The starting design is a 64-residue minibinder set against a 3-hydroxyacyl-CoA dehydrogenase NAD binding domain-containing protein, possibly just one domain of it.

Target sequence: MKPIETVAIIGAGNMGSGIAQKTAQEQFPVQMVDREQQWVERGQKTIATLLGEAVERRIFSKGPNLEEIQNRITGVVGVENVAHEPIL

Starting binder: SDDVVRIKVKREGEVVESYPIYAARDNRRALRRRARRIRRELKRNPDNPALQIALSFLEDKLAQ

Here is the predicted structure of the unmutated complex.
Amino acid sequence: MKPIETVAIIGAGNMGSGIAQKTAQEQFPVQMVDREQQWVERGQKTIATLLGEAVERRIFSKGPNLEEIQNRITGVVGVENVAHEPIL
Amino acid sequence: SDDVVRIKVKREGEVVESYPIYAARDNRRALRRRARRIRRELKRNPDNPALQIALSFLEDKLAQ
Repeated sequence: MKPIETVAIIGAGNMGSGIAQKTAQEQFPVQMVDREQQWVERGQKTIATLLGEAVERRIFSKGPNLEEIQNRITGVVGVENVAHEPIL
Repeated sequence: SDDVVRIKVKREGEVVESYPIYAARDNRRALRRRARRIRRELKRNPDNPALQIALSFLEDKLAQ
């Protein structure tokens, strides 16, 4: 089975951002996509808040794992801007 | 925002899988229907992470 290059989550609302976060926690690169910048930004902020709360409640140290999780998530505005079909 | 959530999986720059997993207007019957379809697909592809993640979210939603 060929390795997964990226997972695109179309929809950056509450469910979409939660799915994007879980996918990034499973160590997959993620594109979180919505039609408008405000929805993508809200989804990214939601993820950052949830990860920050996990660190504060967590009995483990602040770790680079959370920053690495966030870094796997790329916000994309416009479904047409999701990474391309194969190059000819 | 949450009108329709789809998961697309890309391998080597190609979209190889695409699943609609949630729509904001879905009632519980629709969510159960989506979960059943995803469980069926997982029988064919048991190690598919996109389907496992989608099913986990649908089951959590149905448990609320």

The binder's first strand pairs with a target strand, with backbone hydrogen bonds running from binder Arg6, Lys8 and Lys10 to target Ile10, Ala8, Thr6 and Glu5. Its second helix lays Ile53 and Phe57 against the target helix bearing Met15, Ile19 and Lys22. All structures and effects on binding here come from computation rather than experiment. Each mutant is compared with its template, the best design so far.

## Positions 4 and 12

Replacing valine 4 with isoleucine and glutamate 12 with glycine leaves predicted affinity about the same. Either side chain at strand position 4 only grazes target Ile10. The loop glycine gives up a salt bridge to target Lys2, which suggests that this pairing is dispensable. The template stays.

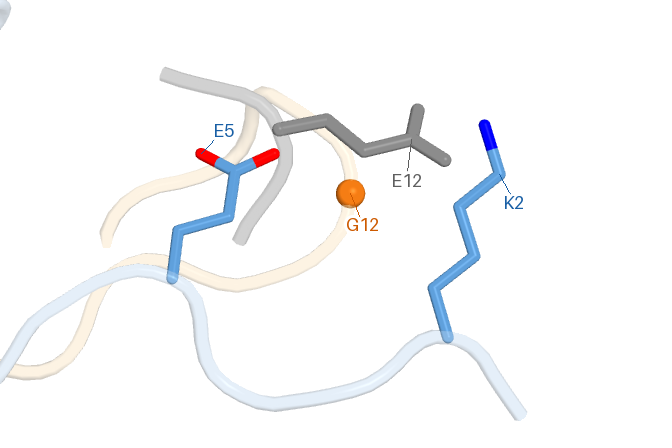
Glutamate 12 to glycine near target Lys2 and Glu5, with the old side chain gray, the new residue orange and target residues blue. The close-ups each come from a single predicted structure, whose polar contacts are dashed; a bond that most other predictions lack is treated as absent in the text.

## Positions 10 and 21

With lysine 10 to phenylalanine and isoleucine 21 to leucine, predicted affinity rises sharply. The lysine lay against target Thr6, whereas the ring also reaches Ala8, Val82 and His84, plausibly burying more surface. On the binder's second strand, residue 21 moves from target Ile19 to Met15. Both replacements enter the template, their separate shares unknown.

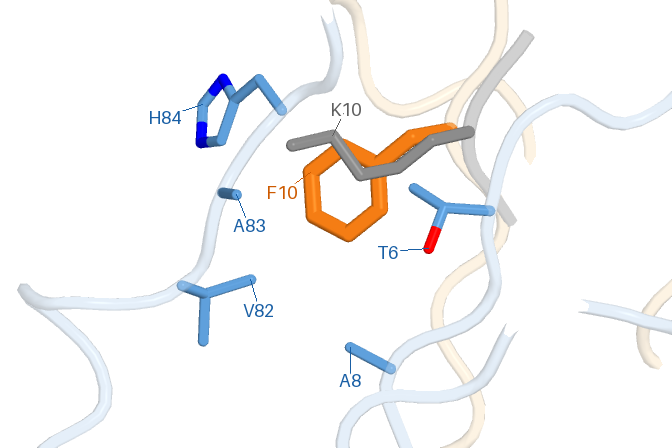
Lysine 10 to phenylalanine among target Thr6, Ala8, Val82 and His84.

## Position 8

Lysine 8 to valine is predicted to strengthen binding. Both residues form backbone hydrogen bonds with target Ala8, so the gain may reflect valine's preference for strands. Elsewhere, binder Pro49 meets target Phe28, while binder Leu21 leaves target Met15, among other shifts. This mutant becomes the template.

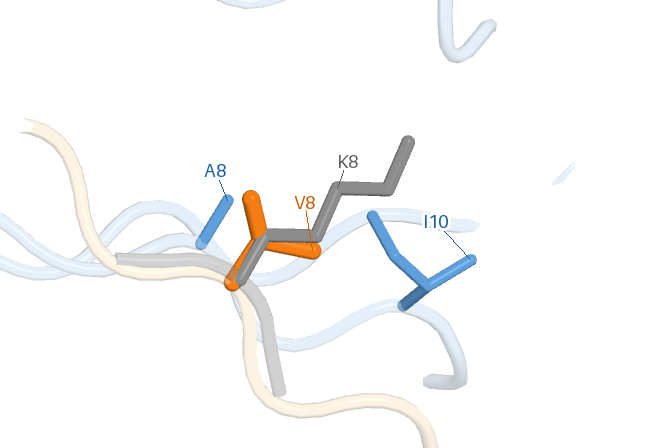
Lysine 8 to valine beside target Ala8 and Ile10.

## Position 34

Arginine 34 to leucine is expected to hurt and is not kept. Neither residue, in the binder's first helix, holds a lasting contact with the target. Binder Val5, Pro49 and Ile53 lose nonpolar contacts, but no direct interaction explains why.

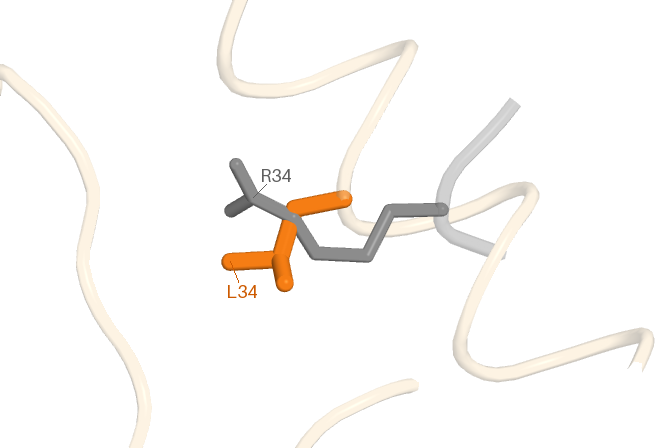
Arginine 34 to leucine, with no target residue near enough to show.

## Position 56

Serine 56 to glycine makes little difference to predicted affinity. The serine, on the second helix, only brushes target Lys22 and Glu26, so there seems to be little to lose. The template keeps serine.

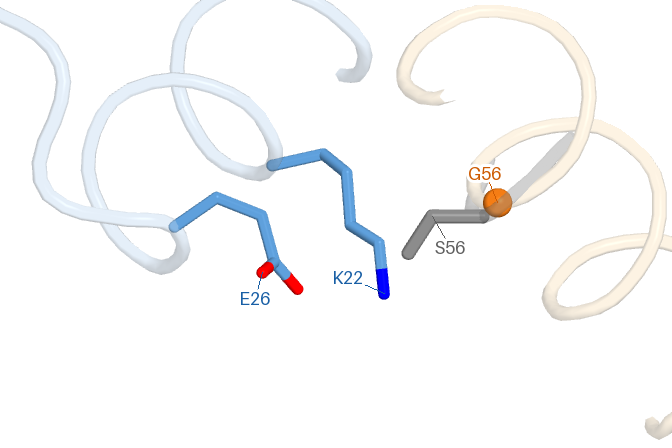
Serine 56 to glycine near target Lys22 and Glu26.

## Position 49

Proline 49 to leucine is expected to help. In the second helix, proline rests on target Phe28. Leucine keeps that contact and extends to target Glu5, although binder Ile53 parts from Phe28. Longer reach, or relief from proline's backbone constraints, may account for the gain. Leucine is carried forward.

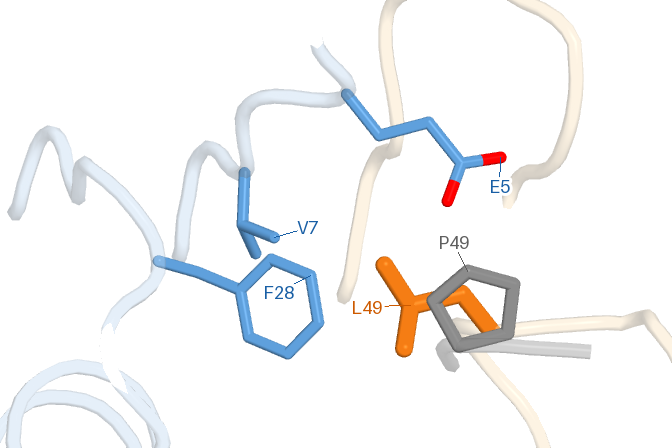
Proline 49 to leucine beside target Glu5, Val7 and Phe28.

## Positions 12 and 56

Combining glutamate 12 to glycine with serine 56 to glycine leaves predicted binding essentially level. Residue 12 loosens its contact with target Pro3, and a hydrogen bond that Ser56 makes to target Lys22 in this template disappears. Neither interaction appears to matter much, and the template stands.

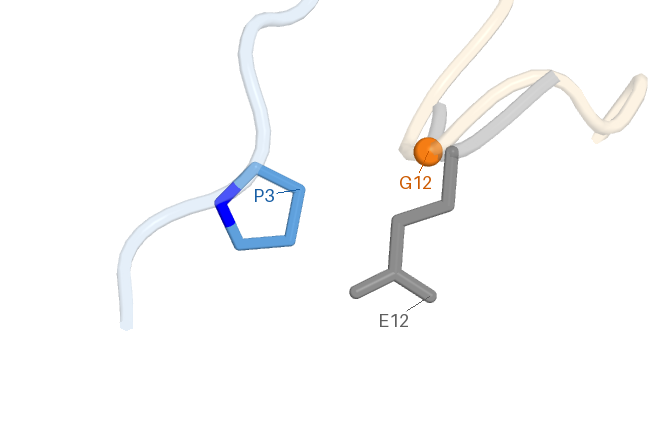
Glutamate 12 to glycine next to target Pro3.

## Positions 6 and 10

Arginine 6 to glutamate together with phenylalanine 10 to threonine is predicted to weaken binding. Glu6 retains the backbone pairing and packing with target Ile10. Thr10 still touches target His84 but loses Val82. The missing ring is a plausible cause, though the charge reversal could contribute. Neither replacement is kept.

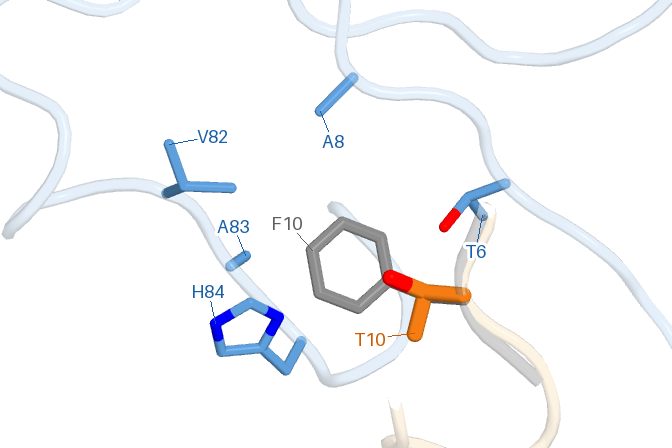
Phenylalanine 10 to threonine among target Thr6, Ala8, Val82 and His84.

## Positions 2 and 9

After aspartate 2 to tyrosine and valine 9 to asparagine, predicted affinity falls steeply. Loop residue 2 leaves target Gly13 for Ile10, Gly11, Asp34 and Arg35. Strand residue 9 shifts from target Glu5 to Ile4, and binder Arg11 loses its salt bridge to target Glu5. The bulky tyrosine may displace the binder, or asparagine may suit the strand poorly. The template is retained.

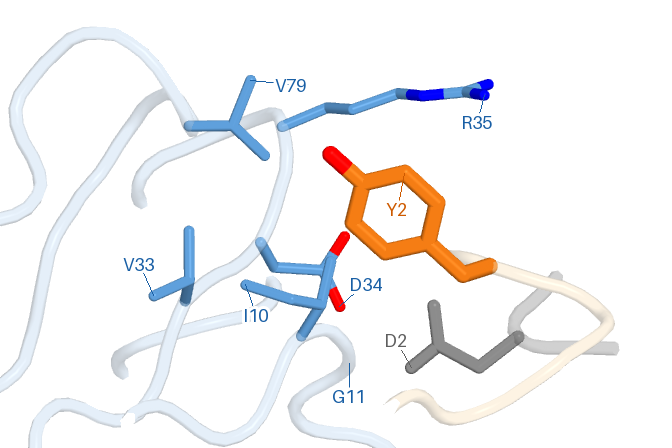
Aspartate 2 to tyrosine near target Ile10, Gly11, Asp34 and Arg35, with the old binder overlaid on the new pose.

## Positions 10 and 13

Phenylalanine 10 to alanine with glycine 13 to leucine is expected to hurt greatly. Alanine preserves the backbone bond to target Thr6 but cannot reach Val82 or His84. In the loop, Leu13 settles against target His84 and Glu85, which apparently fails to compensate, and losing a flexible glycine may carry its own cost. The mutant is set aside.

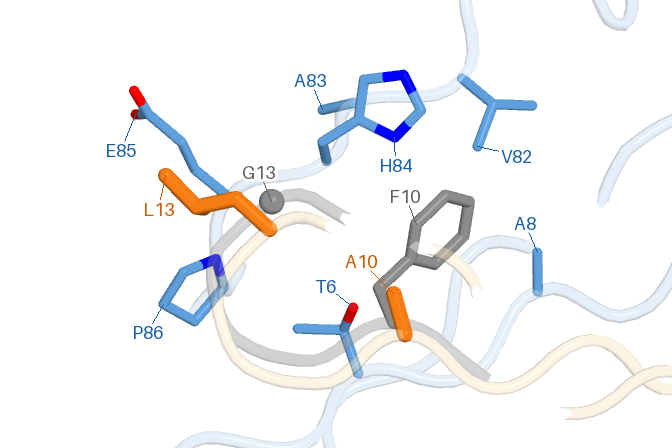
Phenylalanine 10 to alanine and glycine 13 to leucine near target Thr6, Val82, His84 and Glu85.

## Positions 2 and 49

With aspartate 2 to serine and leucine 49 to arginine, predicted affinity holds steady. Ser2 lets go of target Gly13. Arg49 still lies against target Phe28 and forms a salt bridge with Glu5, so this site seems to accept a long charged side chain as well as a nonpolar one. The template is unchanged.

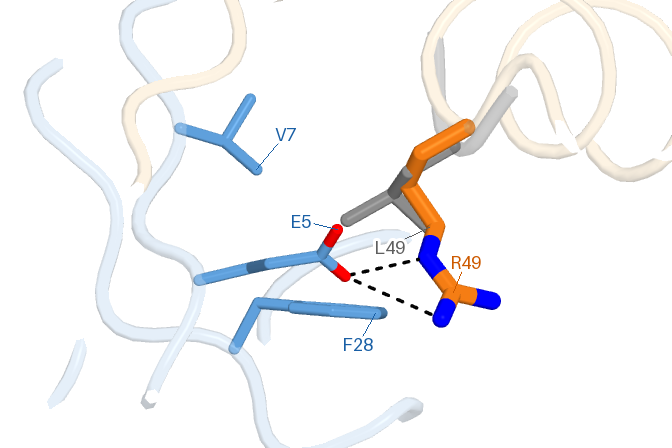
Leucine 49 to arginine beside target Glu5, Val7 and Phe28.

## Positions 12 and 53

Glutamate 12 to methionine plus isoleucine 53 to tryptophan is predicted to weaken binding severely. In the template, Glu12 touches target Pro3 and Ile53 sits against target Val7. The mutant cannot be placed reliably, so its contacts are unknown. Since position 12 has tolerated glycine, crowding by tryptophan is the likelier, though unproven, cause. Both replacements are dropped.

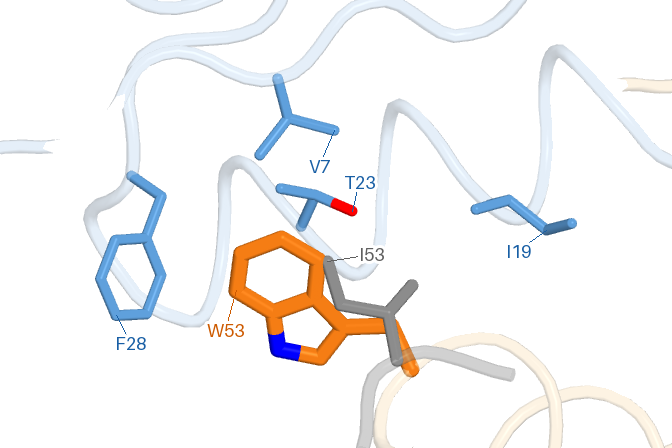
Isoleucine 53 to tryptophan among target Val7, Ile19, Thr23 and Phe28.

## Positions 24 and 57

On changing alanine 24 to valine and phenylalanine 57 to tryptophan, predicted affinity rises. Loop residue 24 has no persistent target contact in either form. Trp57 meets the same target residues as phenylalanine, Met15 and Ile19, and its larger ring may cover them better, though its effect is not isolated. Both join the template.

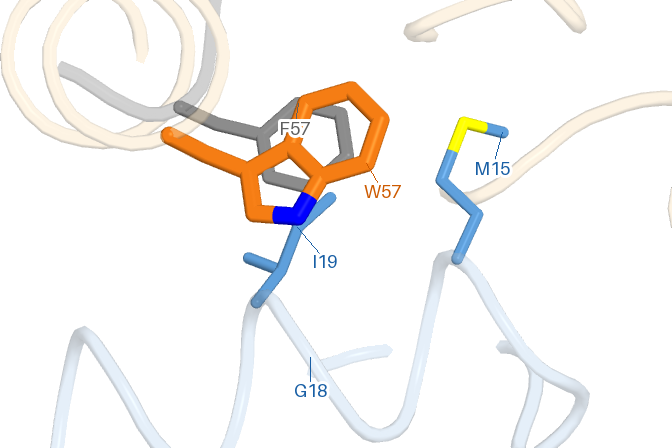
Phenylalanine 57 to tryptophan against target Met15, Gly18 and Ile19.

## Position 11

Arginine 11 to tyrosine is expected to be neutral. This strand residue keeps its contacts with target Pro3 and Glu5, trading the salt bridge to Glu5 for packing against Ile4. The two effects may cancel, and arginine remains.

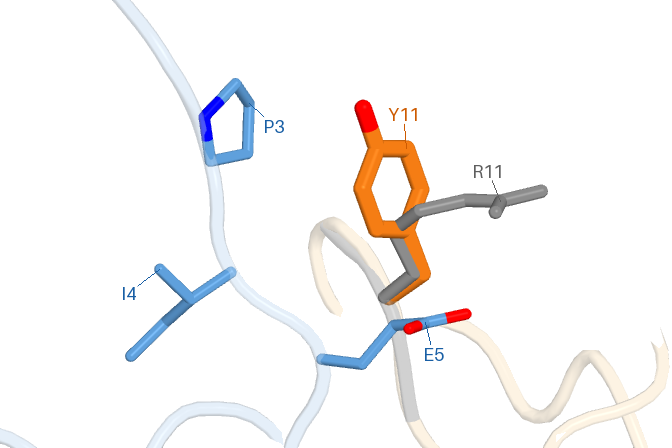
Arginine 11 to tyrosine beside target Pro3, Ile4 and Glu5.

## Positions 12 and 51

Glutamate 12 to glycine with leucine 51 to alanine scarcely alters predicted affinity. Gly12 only skims target Pro3, where glutamate rested, and helix position 51 has no stable target contact before or after. Both sites look peripheral, and the template stays.

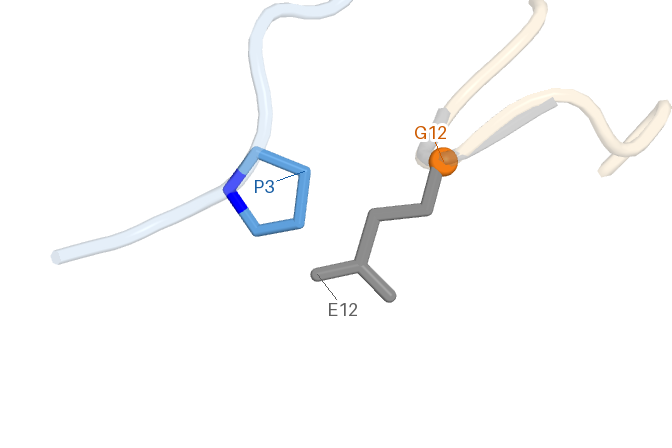
Glutamate 12 to glycine alongside target Pro3.

## Position 10

Phenylalanine 10 to histidine leaves predicted binding about as strong as before. Histidine keeps the backbone bond to target Thr6 and the contact with His84, but not Val82. Threonine had the same partners, so a flat ring may matter more than touching Val82. Phenylalanine is retained.

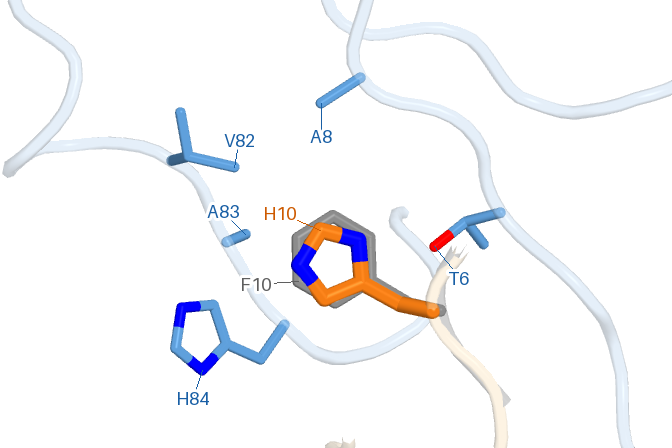
Phenylalanine 10 to histidine among target Thr6, Ala8, Val82 and His84.

## The resulting design

The best design carries Val8, Phe10, Leu21, Val24, Leu49 and Trp57, and is predicted to bind far more strongly than the starting one, with a confidently modelled interface.

Final binder: SDDVVRIVVFREGEVVESYPLYAVRDNRRALRRRARRIRRELKRNPDNLALQIALSWLEDKLAQ

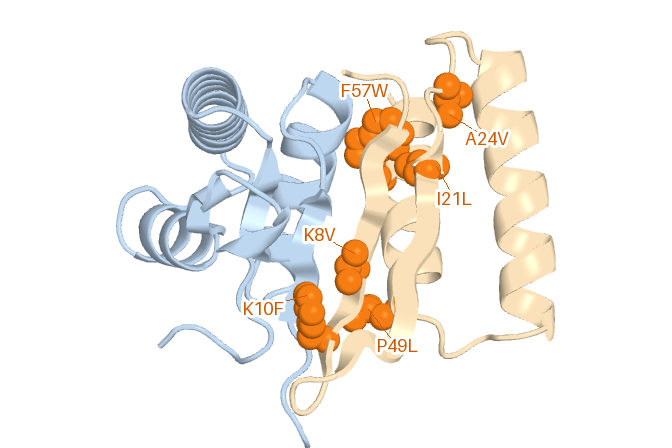
The final complex, with the target pale blue, the binder pale orange and side chains that differ from the start as orange spheres.

The predictions favor a binder strand paired with target Thr6, Ala8 and Ile10, with a strand-forming valine at position 8 and an aromatic ring at 10 beside target His84. Binder Val5, Ile7, Leu21 and a large aromatic at 57 supply nonpolar cover for target Met15 and Ile19. Position 49 suits a longer side chain, leucine or arginine, spanning target Glu5 and Phe28. Polar contacts from binder positions 11, 12 and 56 appear replaceable.

The predictions disfavor leucine at 34. On the less certain evidence of paired replacements, they also argue against small residues at 10, tryptophan in place of isoleucine at 53, and tyrosine at 2 combined with asparagine at 9.